# Mutating a minibinder against a 2OG-Fe(II) oxygenase

The target was a 2OG-Fe(II) oxygenase from an Alphaproteobacteria bacterium.

Target sequence: MSELPGPPIPTFVVWENAFTPDELDKLIAFGDGLAADTATLKSADSDGAIRLDIRVTQTAWMPPSEQSKWIYDRVQRVARNLNDKSYEFDLRGFSENFQYTIYHGTEGGHYDWHVDHGPLKQQRKFSISVQLSDASDYEGCDLEFHAGNKIETAPRTRGAVIAFPSYVLHRVTPCTRGTRKALVAWTTGPKLR

Starting binder: MDKLKEAFLKFVLSLEVLEFLEKDYDPKRAPKGLFPRIMKEKKKNAKDLFEEFLKEVEKEAKQ

Co-folded model of the target and the binder:
């Protein structure tokens, strides 16, 4: 029987100062340009999953490119540092394009309880969400995590990088006013240890 | 009813998490990492979510 004295395993971890305000403005301008050509994503994205979750968001893929390289490099560095400090998973970089997401209050943007790992997304090991909108730009739309017998809420601080294992149950509560923008990424890796 | 459905969904998802973790287990690496602690916590999480679901069932039965 394993004996596990030590600090609790965090449900999620946060890095608050990964980007300057100018960098966030540049990222948002780039993401908004991508989003202008994108259709609404629906719950059908959970193909092969046993769960039935509903997602109302506007999304755009942000592939690696000359324009996005600095974003990829920053997110990778922050994610590695956060992982090394808390989980020490063996992470092997990104195998999927980043996803620029927008939750609109006008349509009750949200994403019900889910996990990022699933039968068709088994490569996902570590999930990253970058808070892009200023907290005053929207109401509701909290990123919440199920942490044992309680709900933990991620900070709304602009520029916060929230990272968590892809098996963690989480949701985005309904947006009731304004717009929440985030950049989402997933790392890959071998079996967890 | 909405709370009942939410509690059921969370419990079902917690079982999916356990299935994923069992498939993502490498016994050659497990004693050296966090996996045993992760499994223990997620099993407890699933039990807690089942109990939460049962509480919601009891609330519906009293209506």
């Amino acid at each position: 029987m394993s004996e596990l004295p030590g600090p609790p395993i965090p449900t999620f971890v946060v890095w608050e100062n990964a980007f300057t305000p100018d960098e966030l403005d540049k990222l948002i301008a780039f993401g908004d340009g991508l989003a202008a050509d994108t259709a609404t994503l629906k719950s059908a994205d959970s193909d092969g999953a046993i769960r039935l979750d509903i997602r109302v968001t506007q999304t755009a893929w942000m592939p690696p490119s000359e324009q996005s390289k600095w974003i990829y490099d920053r997110v990778q560095r922050v994610a590695r540092n956060l992982n090394d400090k808390s989980y020490e998973f063996d992470l092997r970089g990104f195998s999927e394009n980043f996803q620029y997401t927008i939750y609109h209050g006008t349509e009750g943007g949200h994403y019900d309880w889910h996990v990022d790992h699933g039968p068709l997304k088994q490569q996902r090991k570590f999930s990253i969400s970058v808070q892009l909108s200023d907290a005053s730009d929207y109401e509701g739309c909290d990123l919440e995590f199920h942490a044992g017998n309680k709900i933990e809420t991620a900070p709304r601080t602009r520029g916060a990088v929230i990272a968590f294992p892809s098996y963690v149950l989480h949701r985005v509560t309904p947006c009731t006013r304004g717009t929440r923008k985030a950049l989402v990424a997933w790392t890959t890796g071998p079996k967890l240890r | 009813m909405d709370k009942l459905k939410e509690a059921f969904l969370k419990f079902v998802l917690s079982l999916e998490v356990l299935e994923f973790l069992e498939k993502d287990y490498d016994p050659k690496r497990a004693p050296k990492g966090l996996f045993p602690r992760i499994m223990k916590e997620k099993k407890k999480n699933a039990k807690d979510l089942f109990e939460e679901f049962l509480k919601e069932v009891e609330k519906e039965a009293k209506q």

Every structure and binding outcome described here was computed, and none was measured.

## Helix 1 near the target's 117–119 loop

The first mutant, F20H in the binder's helix 1, scored level with the starting design. The phenylalanine had rested against target H117 and Y167. Histidine left Y167, hydrogen-bonded to the backbone of target H117 and lay against G118 and P119 in the same loop. A polar ring apparently recovered about as much as it gave up, and the starting design remained the parent.

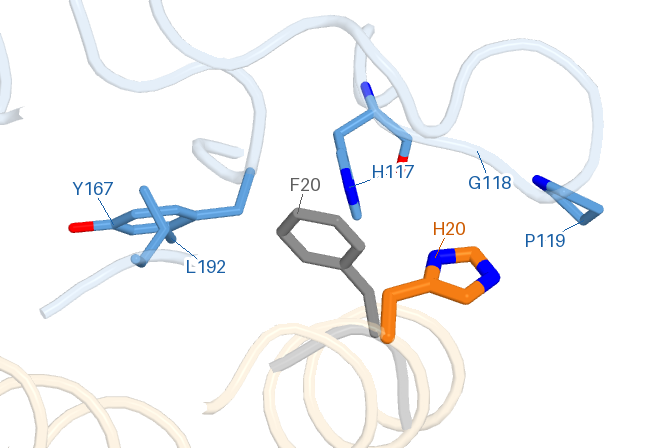
F20H near target H117, G118, P119 and Y167, with the old side chain in gray, the new one in orange and target residues in blue. Throughout, dashed lines are the polar contacts of just the one model drawn; the text follows the consensus of the predictions, so the two can differ.

E19R, one position earlier, was predicted to be harmless. Neither glutamate nor arginine made a lasting contact with the target, which probably explains why reversing the charge mattered so little. The mutation was not kept.

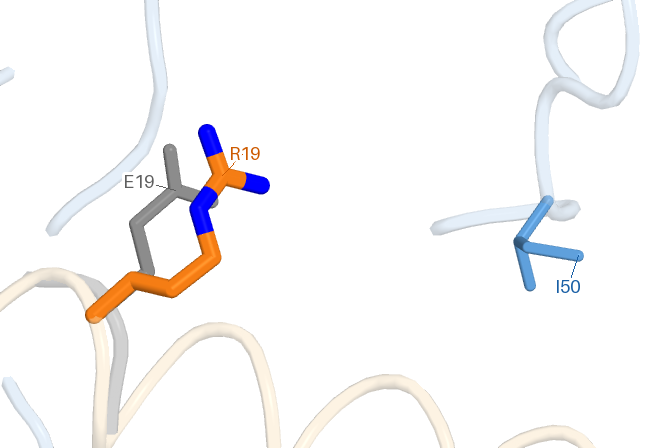
E19R on the binder, with target I50.

## Helix 2 near target H146 and G148

N45L, in helix 2, outperformed the parent in silico. The asparagine had only brushed target H146 and G148, whereas leucine settled onto G148. Glycine leaves its backbone accessible, and a nonpolar side chain may cover such a surface better than an amide that prefers water. Elsewhere, binder D26 gained a main-chain hydrogen bond with target L192, while binder L49 eased away from target H146. This mutant became the parent.

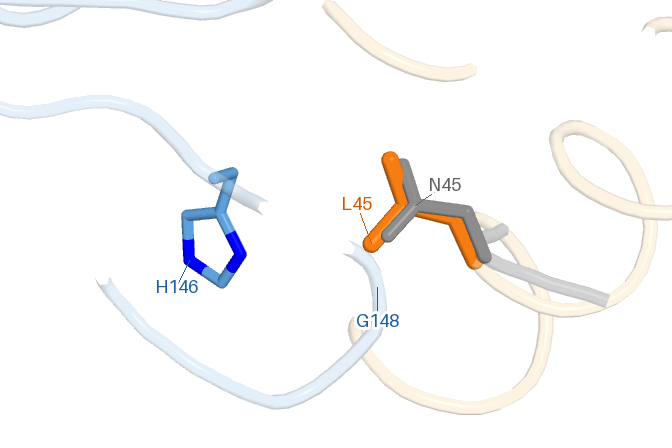
N45L beside target H146 and G148.

The helix 2 double mutant K40E/L49V scored below the new parent and was dropped. Position 40 had no stable partner with either charge, and valine at 49 grazed target H146 much as leucine had, though it no longer reached target L169. Binder F20 lost its contact with target Y167, while binder L45 and R29 gained packing against target H146 and D90, respectively. These mixed changes did not clearly explain the decline or assign it to either mutation.

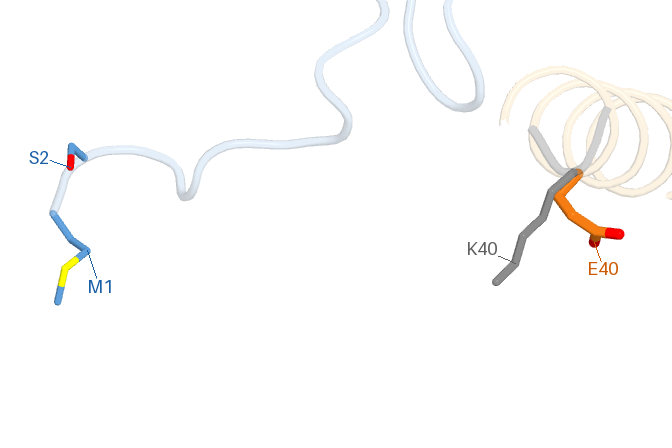
K40E, with target M1 and S2.

## The target's C-terminus and the face of helix 1

E16D/F35I made no appreciable difference to the prediction. In helix 1, the shorter aspartate gave up the glutamate's glancing contact with target I50 and R51. In helix 2, isoleucine fitted against target L192 and R193, where phenylalanine had only skimmed R193. Neither mutation was carried forward.

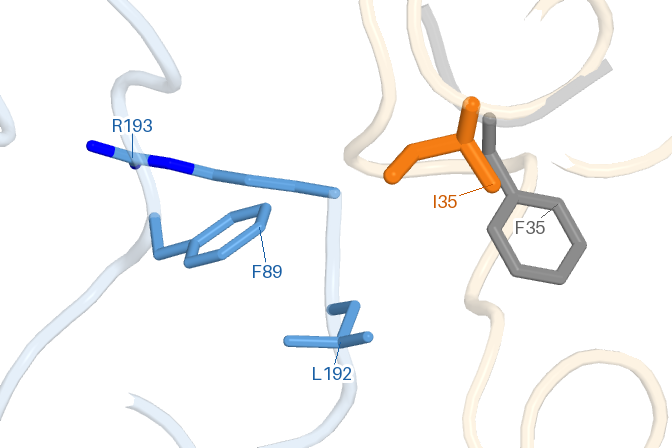
F35I among target F89, L192 and R193.

With L9V/L21I, both in helix 1, the binder scored on a par with the parent, which stayed in place. Valine no longer reached target L52 as leucine had, while isoleucine at 21 preserved the packing against target Y167. Binder F20 moved from target Y167 toward G118 and P119, and binder Y25 met target L192. Either the L52 contact was dispensable or these adjustments made up for it.

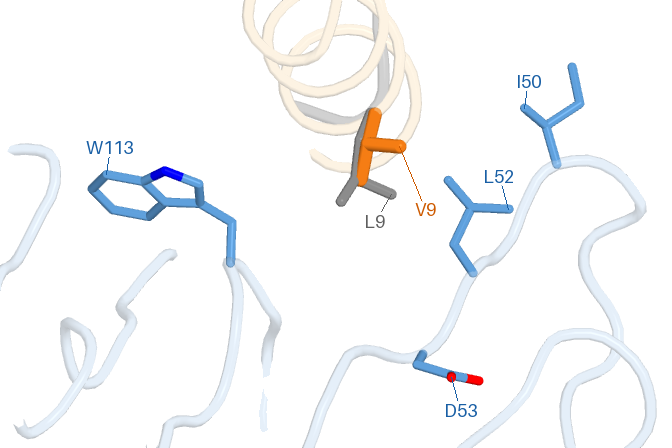
L9V, with target I50, L52, D53 and W113.

F35I on its own was predicted to be neutral. Isoleucine again replaced a marginal contact with packing against target L192 and R193, and binder R29 found a hydrogen bond to the backbone of target K191. It was therefore unlikely that E16D had been masking a benefit. The parent kept F35.

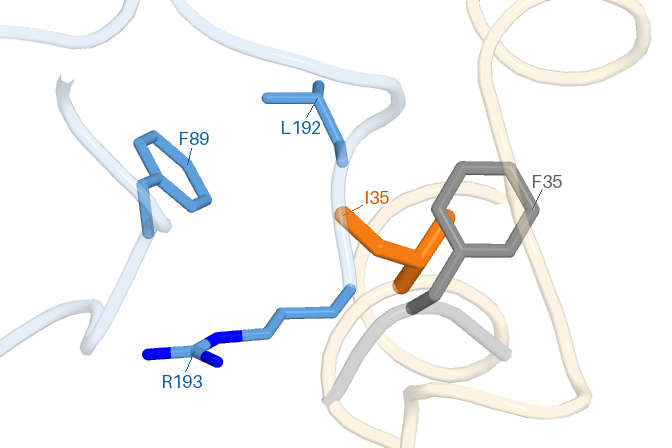
The single mutation F35I near target F89, L192 and R193.

The helix 1 pair V17I/F20Y neither outperformed nor underperformed the parent in silico. Both positions left target Y167: isoleucine turned to target V115, and tyrosine lay along target H117, G118 and P119. Binder D26 also lost its packing against target K191. Like histidine, tyrosine seemed to offer an equivalent way of placing a ring on this loop, and the pair was set aside.

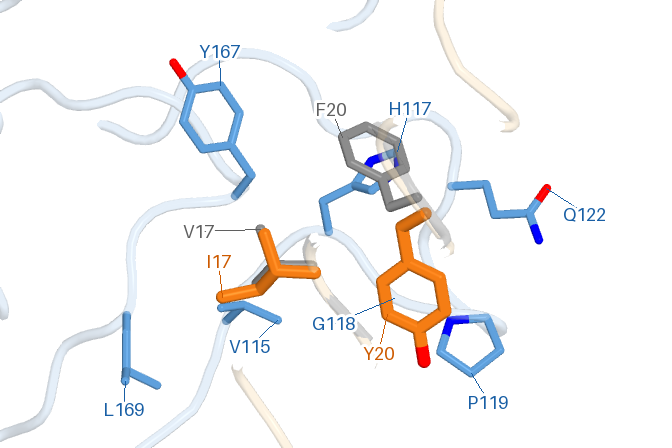
V17I/F20Y, with target V115, H117, G118, P119 and Y167.

Taken alone, V17I also scored about the same as the parent. Isoleucine kept the valine's contact with target Y167 and added target V115. There seemed to be room for the extra carbon but no computed reward for filling it, so valine stayed.

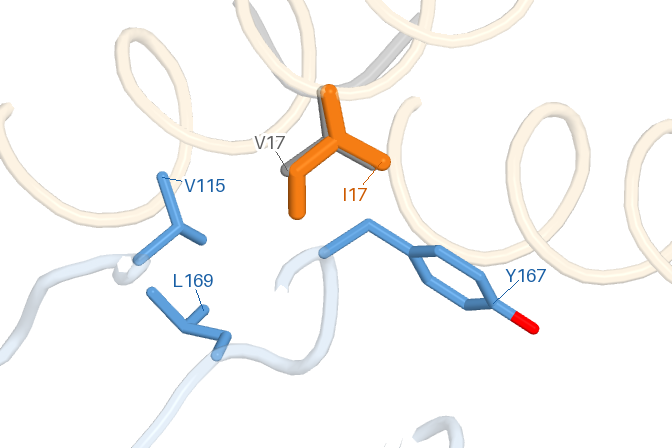
V17I beside target V115, Y167 and L169.

## Charged positions around the interface

K32G/D48Q underperformed in silico and was discarded. Position 32, in the loop between the binder's helices, had no persistent target contact before or after. At 48, in helix 2, aspartate had grazed target N149, and glutamine added only a light touch on target G148. Further away, the salt bridge from binder E6 to target R171 disappeared, as did the main-chain bond from binder D26 to target L192, although binder R29 and F35 gained hydrogen bonds to the target's C-terminal backbone. Glycine may have loosened the loop, but the two mutations were never separated.

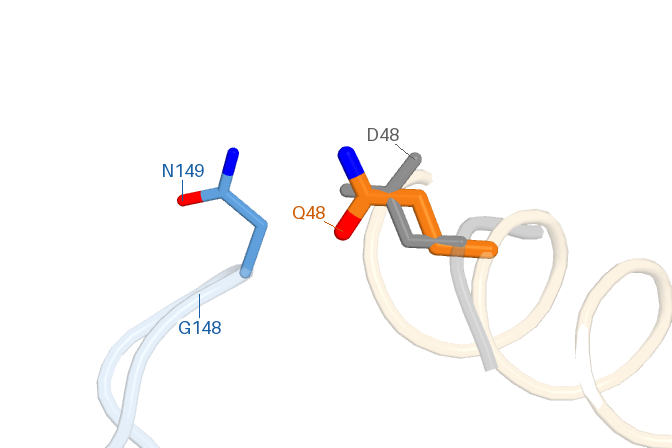
D48Q next to target G148 and N149.

K23E/K40E, a charge reversal in each helix, was predicted to be harmless. Both sites remained peripheral: position 23 added a faint contact with target Q122 to one with target K191, and position 40 just reached target L4. The bond from binder D26 to target L192 was lost here too, suggesting that its loss alone did not account for the previous decline. The result also cast some suspicion on L49V in the earlier K40E pair, without proving it responsible. The parent was unchanged.

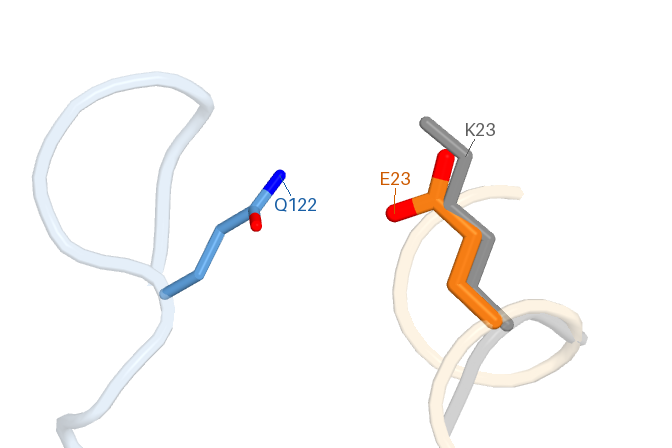
K23E, with target Q122.

K10Y/R37L scored far below the parent and was rejected. The mutant could not be placed on the target with confidence, so only the old contacts could be read. In helix 1, K10 had lain against target W113 and hydrogen-bonded to target H146. In helix 2, R37 had bonded to the backbone of target P7 and leaned on target I9. Both side chains combine a long aliphatic stem with a hydrogen-bonding tip, which a rigid tyrosine may mimic poorly and leucine cannot supply. Either mutation, or both, could have caused the damage.

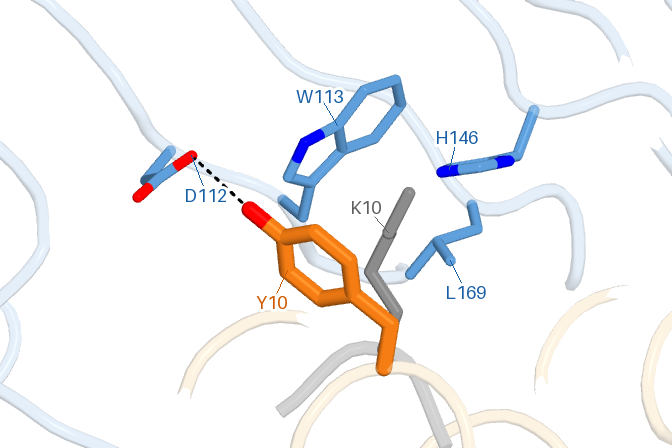
K10Y, with target D112, W113, H146 and L169.

F35A/E41K, both in helix 2, was predicted to be harmful. Alanine replaced the phenylalanine's slight contact with a main-chain hydrogen bond to target R193. Lysine bonded to the backbone of target I9, which glutamate had scarcely reached, and binder V17 picked up target V115. These apparent gains did not explain the outcome. Lost bulk at 35 or extra positive charge in a lysine-rich stretch might have contributed, and the pair was not kept.

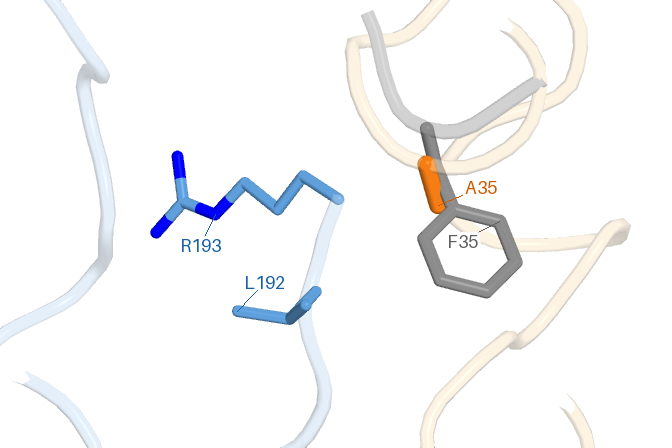
F35A beside target L192 and R193.

## The connecting loop, its flanks and the target's termini

D24N/L34K scored above the parent. At the end of helix 1, aspartate had formed a salt bridge with target K125 and rested on target K191. Asparagine exchanged these for a hydrogen bond to target Q122 and kept the main-chain bond with target L192, while binder F20 also came against Q122. In helix 2, lysine at 34 preserved the leucine's packing against target I9, and added a hydrogen bond to the backbone of target S86 and a salt bridge with target E88. Lysine plausibly suited a site that was nonpolar nearby and polar further out, though its share of the gain was not isolated. Both mutations passed into the parent.

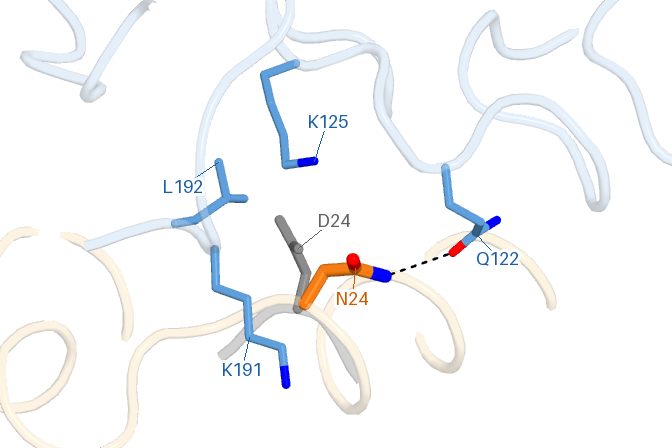
D24N among target Q122, K125, K191 and L192.

Y25F/P36A was predicted to be helpful, and this mutant became the parent. In the loop, tyrosine had hardly engaged target K191 and L192, whereas phenylalanine, lacking the hydroxyl, sat against target L192 and R193. Early in helix 2, alanine met target P5 where proline had had no regular partner. Binder K34 gave up target S86 and E88 for hydrogen bonds to the backbones of target Y87 and R193, and binder R37 left target I9. Closer packing against both target termini may have driven the gain, and the E88 salt bridge was apparently not essential.

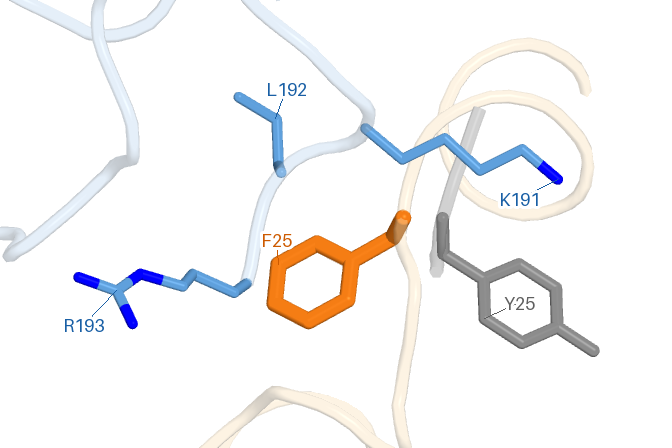
Y25F, with target K191, L192 and R193.

F20R/R37P underperformed that parent by a wide margin in silico and was not retained. The binder shifted on the target. R37 had stretched across target L4, P5, P7 and P8 and hydrogen-bonded to the backbone of target G6 and P7, while proline merely grazed target I9. Arginine at 20 kept target H117 but traded target Q122 and Y167 for G118 and P119, and binder N24 lost its bond to Q122. Histidine and tyrosine had occupied that same loop without penalty, so suspicion fell more on proline, which cannot donate hydrogen bonds and can distort a helix. A cost from the new charge at 20 could not be excluded.

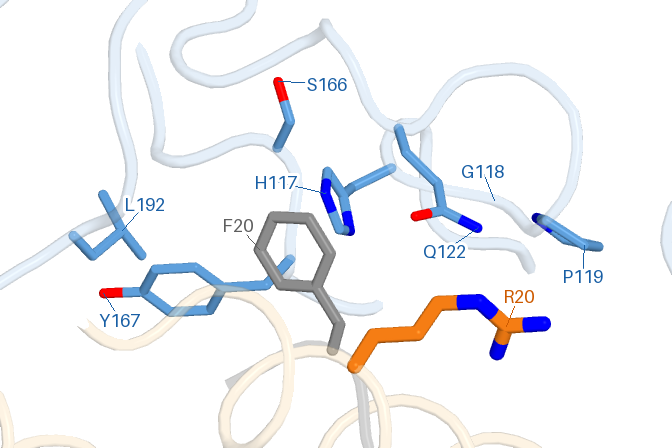
F20R near target H117, G118, P119, Q122 and Y167.

## The interface as a whole

The best design carried D24N/Y25F/L34K/P36A/N45L. It scored far above the starting binder, and its interface was predicted with confidence.

Final binder: MDKLKEAFLKFVLSLEVLEFLEKNFDPKRAPKGKFARIMKEKKKLAKDLFEEFLKEVEKEAKQ

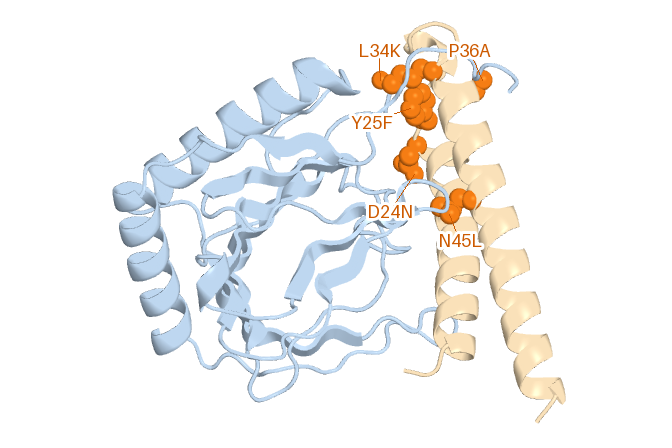
The final complex, with the target in pale blue, the binder in pale orange and the side chains of D24N/Y25F/L34K/P36A/N45L as orange spheres.

The predictions favored a binder with a nonpolar face, here L13, V17, L21 and I38, laid over target W113, L169 and Y167. Beside it, binder E6 paired with target R171 and binder K10 bonded to target H146, although neither was tested alone. Position 20 accepted phenylalanine, histidine or tyrosine against the target's H117 loop, and conservative aliphatic swaps at 9, 17 and 21 changed little.

The computed gains came from around that face. Leucine at 45, covering target G148, was the only one traced to a single mutation. The others came in pairs: a neutral amide at 24 with a lysine at 34, and a phenylalanine at 25 with a small alanine at 36. Together these engaged target Q122 and both ends of the target chain.

Above all, the predictions favored keeping a long hydrogen-bond donor, arginine, at 37 against the target's proline-rich N-terminal segment. Both of the largest declines removed it, though each also carried K10Y or F20R, which remained suspect too. The predictions also disfavored K40E/L49V, K32G/D48Q and F35A/E41K, even though those positions had little contact with the target, and an added contact alone was no guarantee of better predicted binding.